The target is the enamine deaminase RidA from Pseudomonadota, a member of the YjgF/YER057c/UK114 family, which clears reactive enamine intermediates from the cell.

Target sequence: MNHAVSAADRRLDALVAGEPELQPSGRYSSFFQIGDCWVSSGVVGRQGGAIIAGPLRSEEDVPIGERAAAAAVLLILRAAQKALGTLDRVDRVVTLQGFISSTADFRDHVRVMDAASACLQDVLPQSPLPARTAVGVASLPGGGAVEVIMVLATRDIPD

Starting minibinder, 63 residues: SEEELRAAAADAVEKRVAIEAIELEEELGGKSADITVPLKVPFTFGNKRYTVDVTVDFTFTAN

This is the structural model for those sequences.
Amino acid sequence: MNHAVSAADRRLDALVAGEPELQPSGRYSSFFQIGDCWVSSGVVGRQGGAIIAGPLRSEEDVPIGERAAAAAVLLILRAAQKALGTLDRVDRVVTLQGFISSTADFRDHVRVMDAASACLQDVLPQSPLPARTAVGVASLPGGGAVEVIMVLATRDIPD
Amino acid sequence: SEEELRAAAADAVEKRVAIEAIELEEELGGKSADITVPLKVPFTFGNKRYTVDVTVDFTFTAN
């Protein structure tokens, strides 16, 4: 199956070149379909298979968060591509929920999640920007900086 | 390290060039063209932001 046929698939494949695929690390599903919607599990941002570590403590840490948020989005989109066979089956991104391991002094959650939004625009430029949440949390699995959950609206396409 | 920074920059440029190529292909609709594009490529390494300025020559050949 050649999922690089659509423009969205080609854009994703270019952005994830050289990165390992996400492997499940616990007892949960990577994506779950409810009607025409696919719901991801929480995915912590990784690069080269390694968790991008938090917490984010100040404005100086925003670039770390930006990298983690974008990486998490790409991992989710790869999982969606595999589950759906092609990103051409994604009608739009419905929600983008970001959880940012941060200290009480960190105030730049929006800047961190804007990188996730930009990443979505790179892969799916015709999808409207999703409903979005950006909140701070005390900690994330593996000491990660950012965890993301997405909901995608899907469509059928002829085989 | 400086080597790691250079690799991160090269990776960011390669990805941005690929995205630009795909967008140009869509605009061209299958026609041949030679297009030169200046790109400002932001990327992060560690906790810092960088920008790489590149000029890219694209050659599209129709079938």

The site on the target is mostly helical and includes the stretch from Ala7 to Leu15, the stretch from Pro63 to Arg67, and Asp122. The binder meets it with its first helix and with two strands and their connecting loop. None of these binders has been made or assayed, so all structures and binding effects are computed predictions. Each variant is built on and compared with the reference, the best design up to that point. Swaps always refer to binder residues.

The first variant carries the strand swaps Thr44Val, Lys48Glu and Arg49His. Thr44 and Arg49 pack against target Pro63, which Lys48 only grazes, and Arg49 also forms a salt bridge with target Glu66. Predicted binding is essentially unchanged. The Pro63 contacts persist and His49 hydrogen-bonds to Glu66, suggesting that the salt bridge is replaceable.

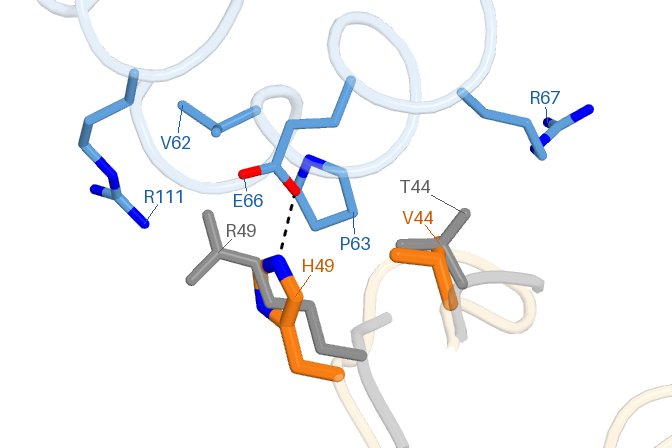
Arg49His and Thr44Val near target Pro63, Glu66 and Arg67, with old side chains gray, new ones orange and target residues blue. Throughout, dashed lines are the polar contacts of just the one model drawn; the description keeps to bonds found in a majority of the models.

Ile22Tyr and Glu25Asp, in the helix, come with Arg49Lys. Ile22 lies against target Arg10 and Arg11, while Glu25 pairs with Arg10 and Arg49 with Glu66. The swaps are predicted to weaken binding greatly, and no reliable pose emerges. Tyrosine may be too bulky or aspartate too short, but their effects cannot be separated.

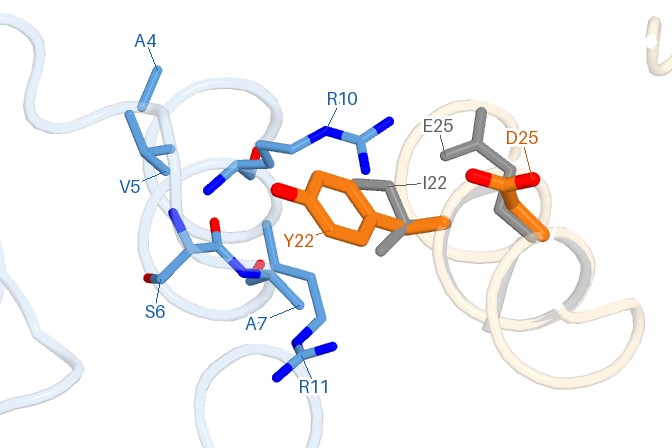
Ile22Tyr and Glu25Asp overlaid on the reference pose, near target Ala7, Arg10 and Arg11.

Pro42Lys changes a first-strand residue that has no lasting contact with the target. Modelled binding stays about level. The lysine finds no partner either, which probably explains the tolerance.

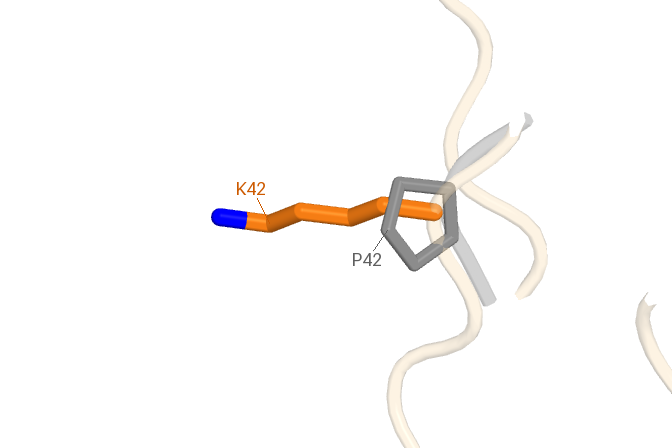
Pro42Lys, with no target residue close enough to show.

The next variant combines Lys15Ile, Gly46Asn and Arg49Phe. Binder Lys15 packs on target Leu15 and hydrogen-bonds to its backbone, the loop residue Gly46 brushes target Ile64 and Arg67, and Arg49 bridges to Glu66. Predicted binding falls sharply, and the binder cannot be placed with confidence. Isoleucine and phenylalanine cannot make those polar contacts, and asparagine may strain the loop, so the cause remains open.

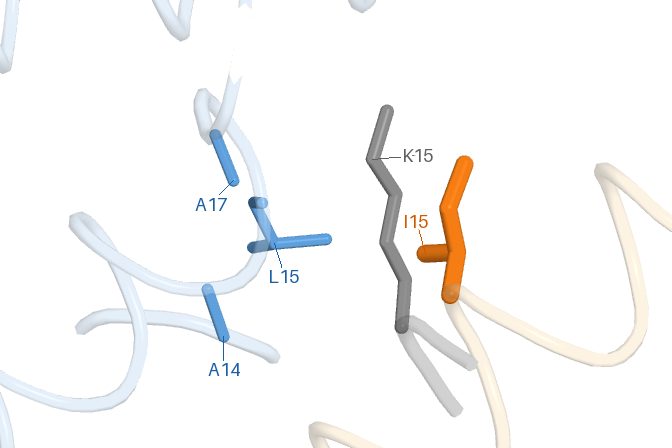
Lys15Ile near target Ala14, Leu15 and Ala17.

Lys48Ala trims a second-strand side chain that only skims target Pro63. No appreciable change in binding is predicted. Alanine keeps the faint contact, so the lysine's length and charge appear dispensable.

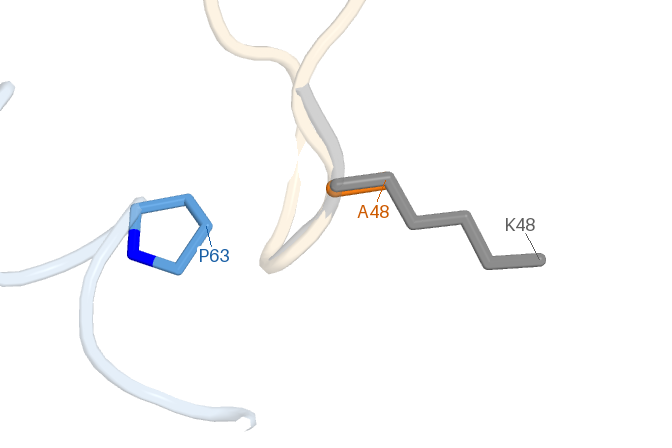
Lys48Ala beside target Pro63.

Ile22Asp and Glu25Ala replace the helix residues that pack on target Arg10 and Arg11 and pair with Arg10, respectively. This variant is predicted to weaken binding severely and has no dependable pose. Although aspartate suits the arginines in charge, their hydrocarbon stems may need a nonpolar partner, and Ala25 cannot form a salt bridge.

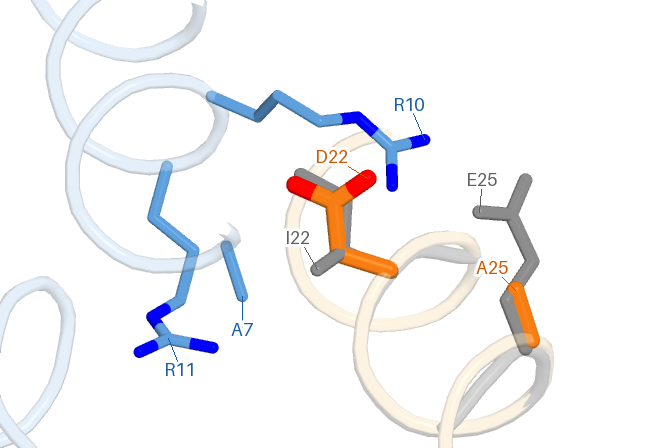
Ile22Asp and Glu25Ala overlaid on the reference pose, near target Ala7, Arg10 and Arg11.

Arg49Ser shortens the residue that packs on target Pro63 and pairs with Glu66, close to the like-charged target Arg111. The swap is predicted to strengthen binding, and this variant becomes the reference. Ser49 makes only glancing contact with Pro63 and Glu66, but binder Thr44 gains a hydrogen bond to target Arg67. The smaller residue may let the strands settle differently.

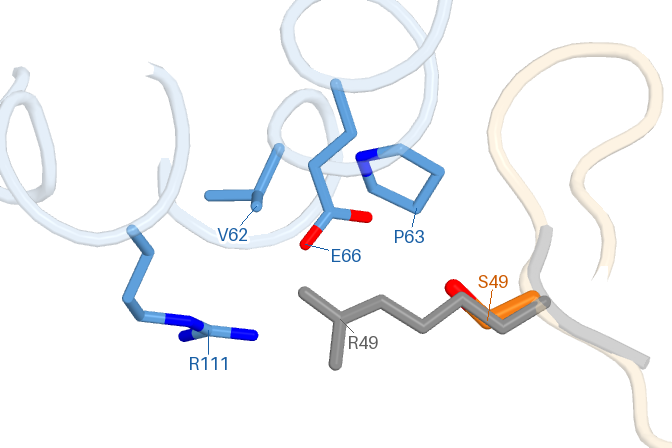
Arg49Ser near target Pro63, Glu66 and Arg111.

Ile19Trp enlarges a helix residue resting on target Arg11 and Leu15. A large loss of binding is predicted, with no trustworthy pose. The indole ring is probably too big for the space between helix and target.

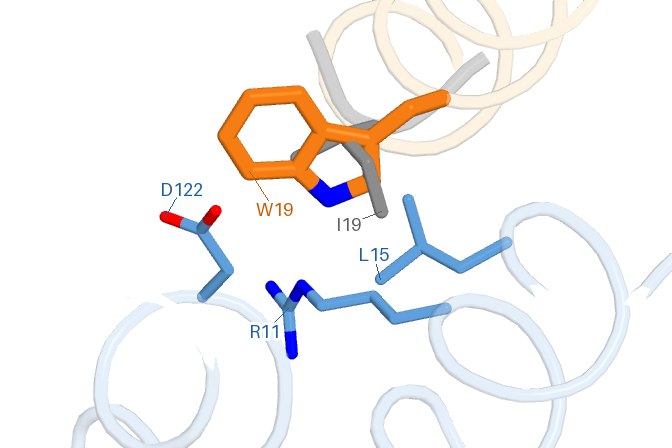
Ile19Trp near target Arg11, Leu15 and Asp122.

Phe45Leu and Gly46Ala sit where the first strand enters the loop. Phe45 grazes target Arg67, to which the Gly46 backbone now hydrogen-bonds. Together they are predicted to weaken binding, and the pose becomes uncertain. Glycine may allow a backbone shape that alanine disfavors, though Leu45 could also contribute.

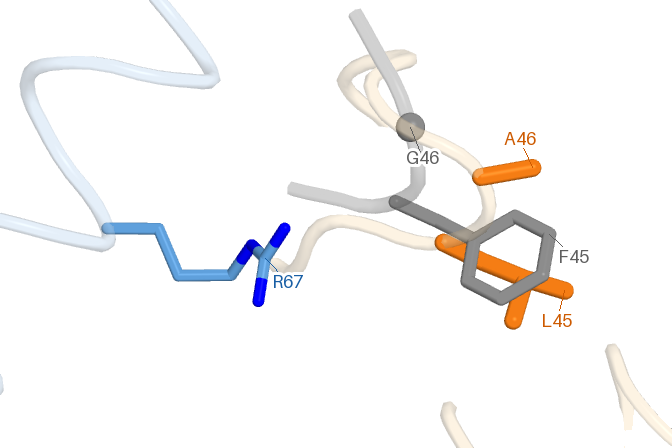
Gly46Ala and Phe45Leu beside target Arg67.

Glu23Asn changes a helix residue with no steady partner, and the accompanying Thr44Ser changes one that packs on target Pro63 and hydrogen-bonds to Arg67. Predicted binding strengthens, and both swaps enter the reference. Asn23 hydrogen-bonds to target Arg11, while Ser44 keeps the Arg67 bond without the Pro63 packing. The added bond is a plausible cause, but neither swap is examined alone.

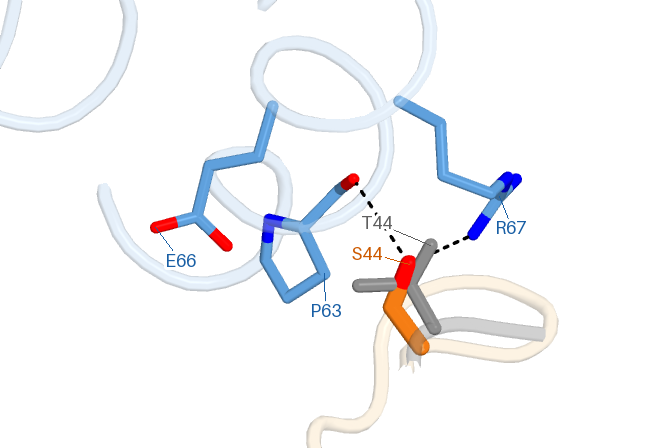
Thr44Ser near target Pro63, Glu66 and Arg67.

Ile22Trp, Ser44Tyr and Gly46Gln follow. Ile22 now packs on target Ala7 as well as Arg10 and Arg11, and the other two residues hydrogen-bond to Arg67. Binding is predicted to be far weaker, and no pose is well defined. All three swaps add bulk, so crowding at either patch is plausible.

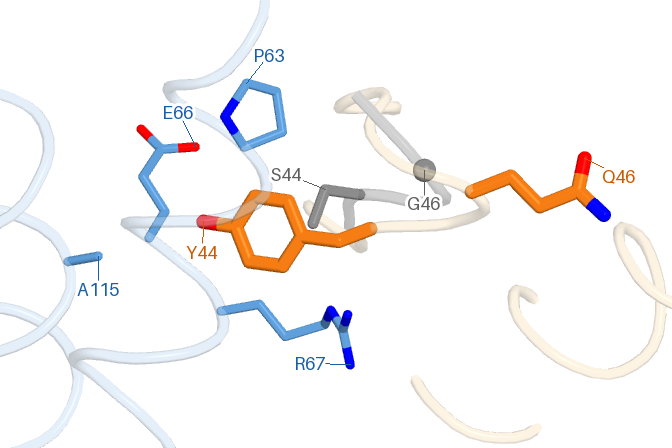
Ser44Tyr and Gly46Gln near target Pro63, Glu66 and Arg67.

Arg16His is paired with Ile22Trp in the helix, where Arg16 forms a salt bridge with target Asp122 and Ile22 covers Ala7, Arg10 and Arg11. The pair is predicted to weaken binding markedly, leaving the binder's placement unresolved. Bulk at position 22 is again suspect, but the shorter, mostly neutral histidine is also a poor partner for Asp122.

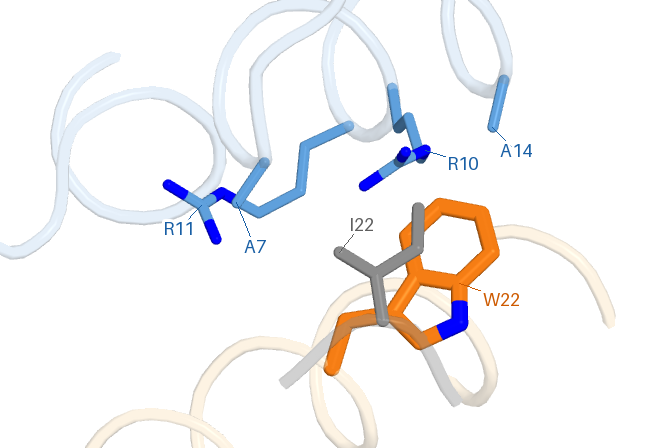
Ile22Trp near target Ala7, Arg10, Arg11 and Ala14.

Lys15Arg, Arg16Ile and Asn23Ser alter the helix residues that contact target Leu15, Asp122 and Arg11, respectively. Modelled binding drops steeply. Binder Arg15 hydrogen-bonds to the backbone of target Ala14, Leu15 and Ala17, Ser23 to Arg11, and Ser49 to Glu66. However, Ile16 scarcely reaches Asp122, and both bonds to Arg67 disappear. These losses apparently outweigh the new hydrogen bonds.

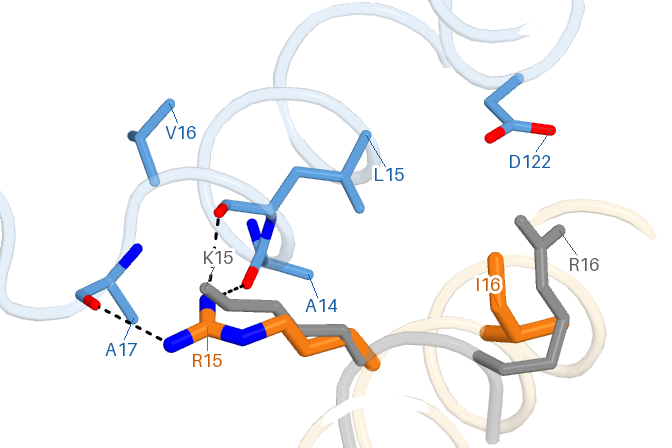
Lys15Arg and Arg16Ile near target Ala14, Leu15, Ala17 and Asp122.

Glu26Ala and Ser44Met affect both patches. Glu26, initially paired with target Arg11, now packs on Ala7, and Ser44 hydrogen-bonds to Arg67. The prediction is for much weaker binding. Ala26 has no steady contact, and although Met44 packs on target Pro63, Glu66 and Arg67, neither it nor Gly46 hydrogen-bonds to Arg67. Extra packing seems unable to offset the lost contacts.

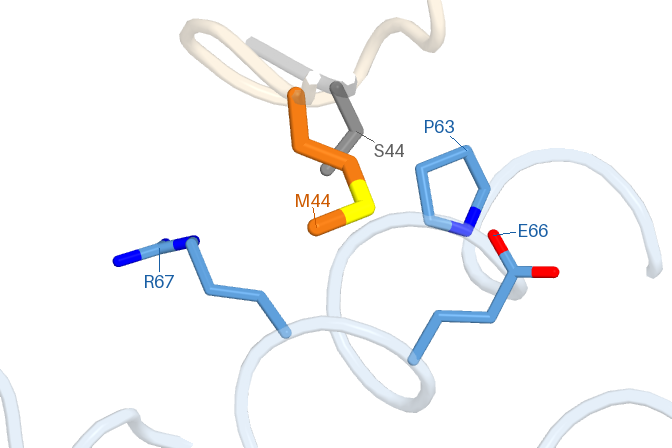
Ser44Met near target Pro63, Glu66 and Arg67.

Ser49Arg restores the original residue where serine lightly touches target Pro63 and Glu66. Predicted binding hardly moves, and the reference keeps serine. Arg49 regains its packing and salt bridge, again near target Arg111. Serine's earlier advantage thus seems to depend on the rest of the design, in a way the contacts do not explain.

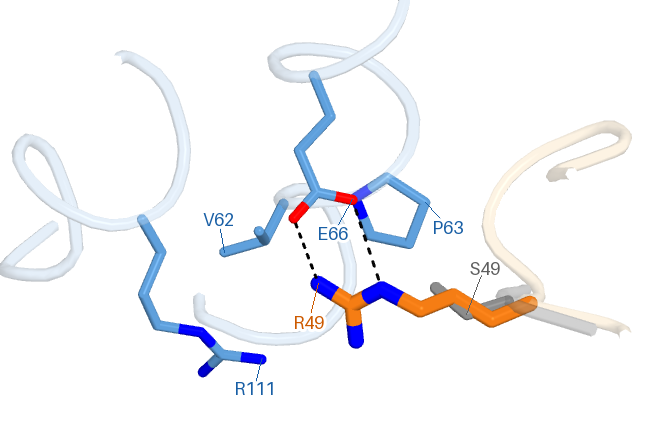
Ser49Arg near target Pro63, Glu66 and Arg111.

Ile19Val, Ile22Val and Phe45Arg are made together. The isoleucines cover target Ala7, Arg10, Arg11 and Leu15 between them, and Phe45 brushes Arg67. The combination is predicted to strengthen binding and becomes the reference. The valines keep the same partners, Arg45 remains marginal, and binder Lys15 loses its hydrogen bond to the target backbone. Smaller side chains may seat the helix better, but the contacts show no clear cause.

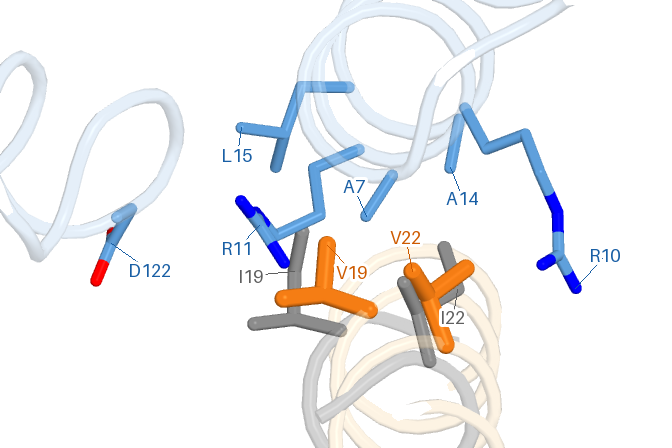
Ile22Val and Ile19Val near target Ala7, Arg10, Arg11 and Leu15.

Glu26Phe puts an aromatic ring where glutamate packs on target Ala7. This single swap is predicted to weaken binding substantially. Phe26 only grazes Ala7. Poorer packing and the loss of negative charge near target Arg10 and Arg11 may both matter, as they may for Ala26.

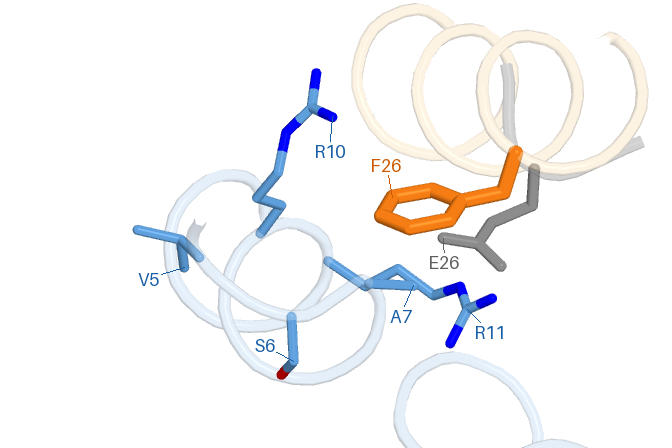
Glu26Phe near target Ala7, Arg10 and Arg11.

Lys15Arg, Asn23Glu and Ser44Phe replace residues that pack on target Leu15, hydrogen-bond to Arg11 and hydrogen-bond to Arg67, respectively. Expected binding is far weaker, with no credible pose. Phenylalanine lacks serine's hydroxyl and may crowd Arg67, though the other swaps cannot be cleared.

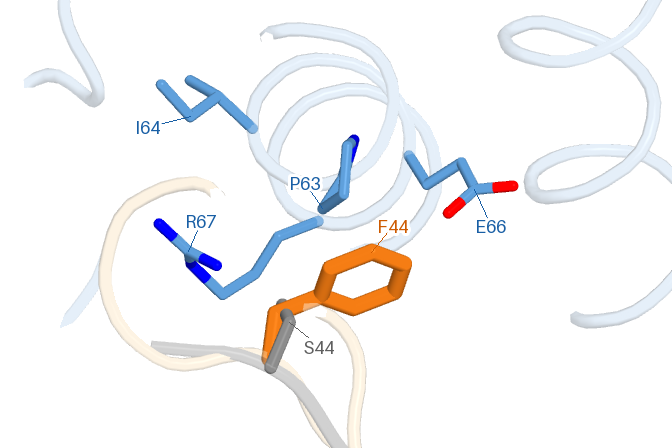
Ser44Phe overlaid on the reference pose, near target Pro63, Glu66 and Arg67.

Val37Ala, Pro42Lys and Ser49Arg all lie in the strands, and of the old residues only Ser49 touches the target, lightly at Pro63. Computed binding is about the same, so the reference stands. Ala37 and Lys42 make no steady contact, while Arg49 packs on Pro63 and pairs with Glu66, again to no evident benefit.

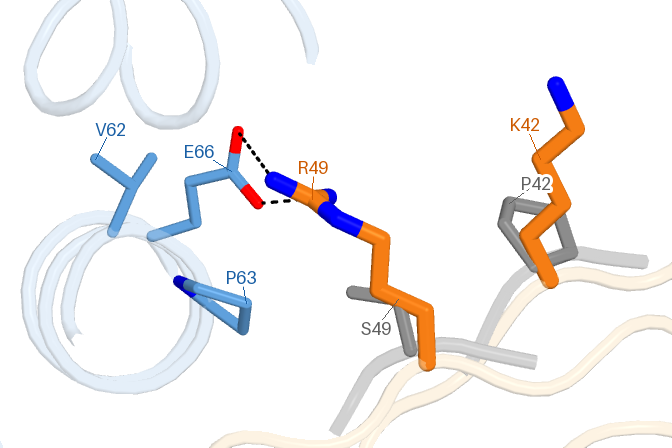
Ser49Arg and Pro42Lys, shown with target Val62, Pro63 and Glu66.

The best design carries Ile19Val, Ile22Val, Glu23Asn, Thr44Ser, Phe45Arg and Arg49Ser. It is predicted to bind far more strongly than the starting design, through a confidently modelled interface.

Final sequence: SEEELRAAAADAVEKRVAVEAVNLEEELGGKSADITVPLKVPFSRGNKSYTVDVTVDFTFTAN

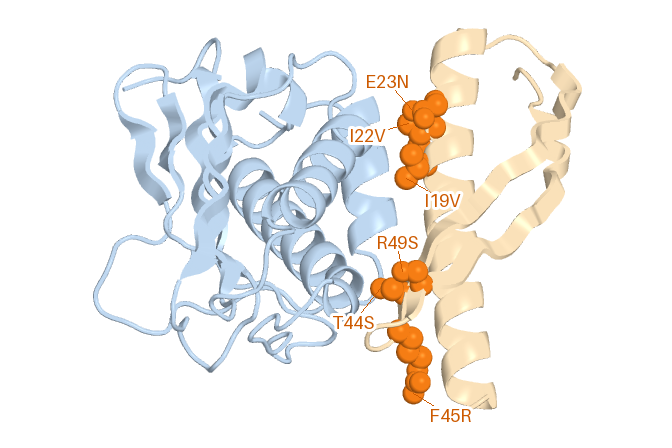
The final complex, with the target pale blue, the binder pale orange and side chains that differ from the start as orange spheres.

On the binder helix, the predictions favor compact nonpolar residues at positions 19 and 22, against target Ala7, Arg10, Arg11 and Leu15. Around these, Lys15 packs on target Leu15, Arg16 pairs with Asp122, Asn23 hydrogen-bonds to Arg11, Glu25 pairs with Arg10, and Glu26 rests on Ala7. At the second patch they favor a small hydroxyl residue at 44 and glycine at 46, both hydrogen-bonded to target Arg67, with binder Asn47 packing on Ile64. Binder positions 37, 42 and 48 appear tolerant, and a salt bridge from position 49 is unnecessary.

The clearest things to avoid are tryptophan at 19 and phenylalanine at 26. Aromatic or acidic residues at 22, large residues at 44, and replacements of Arg16, Glu25 or Gly46 also look unfavorable, although that evidence comes only from combined swaps.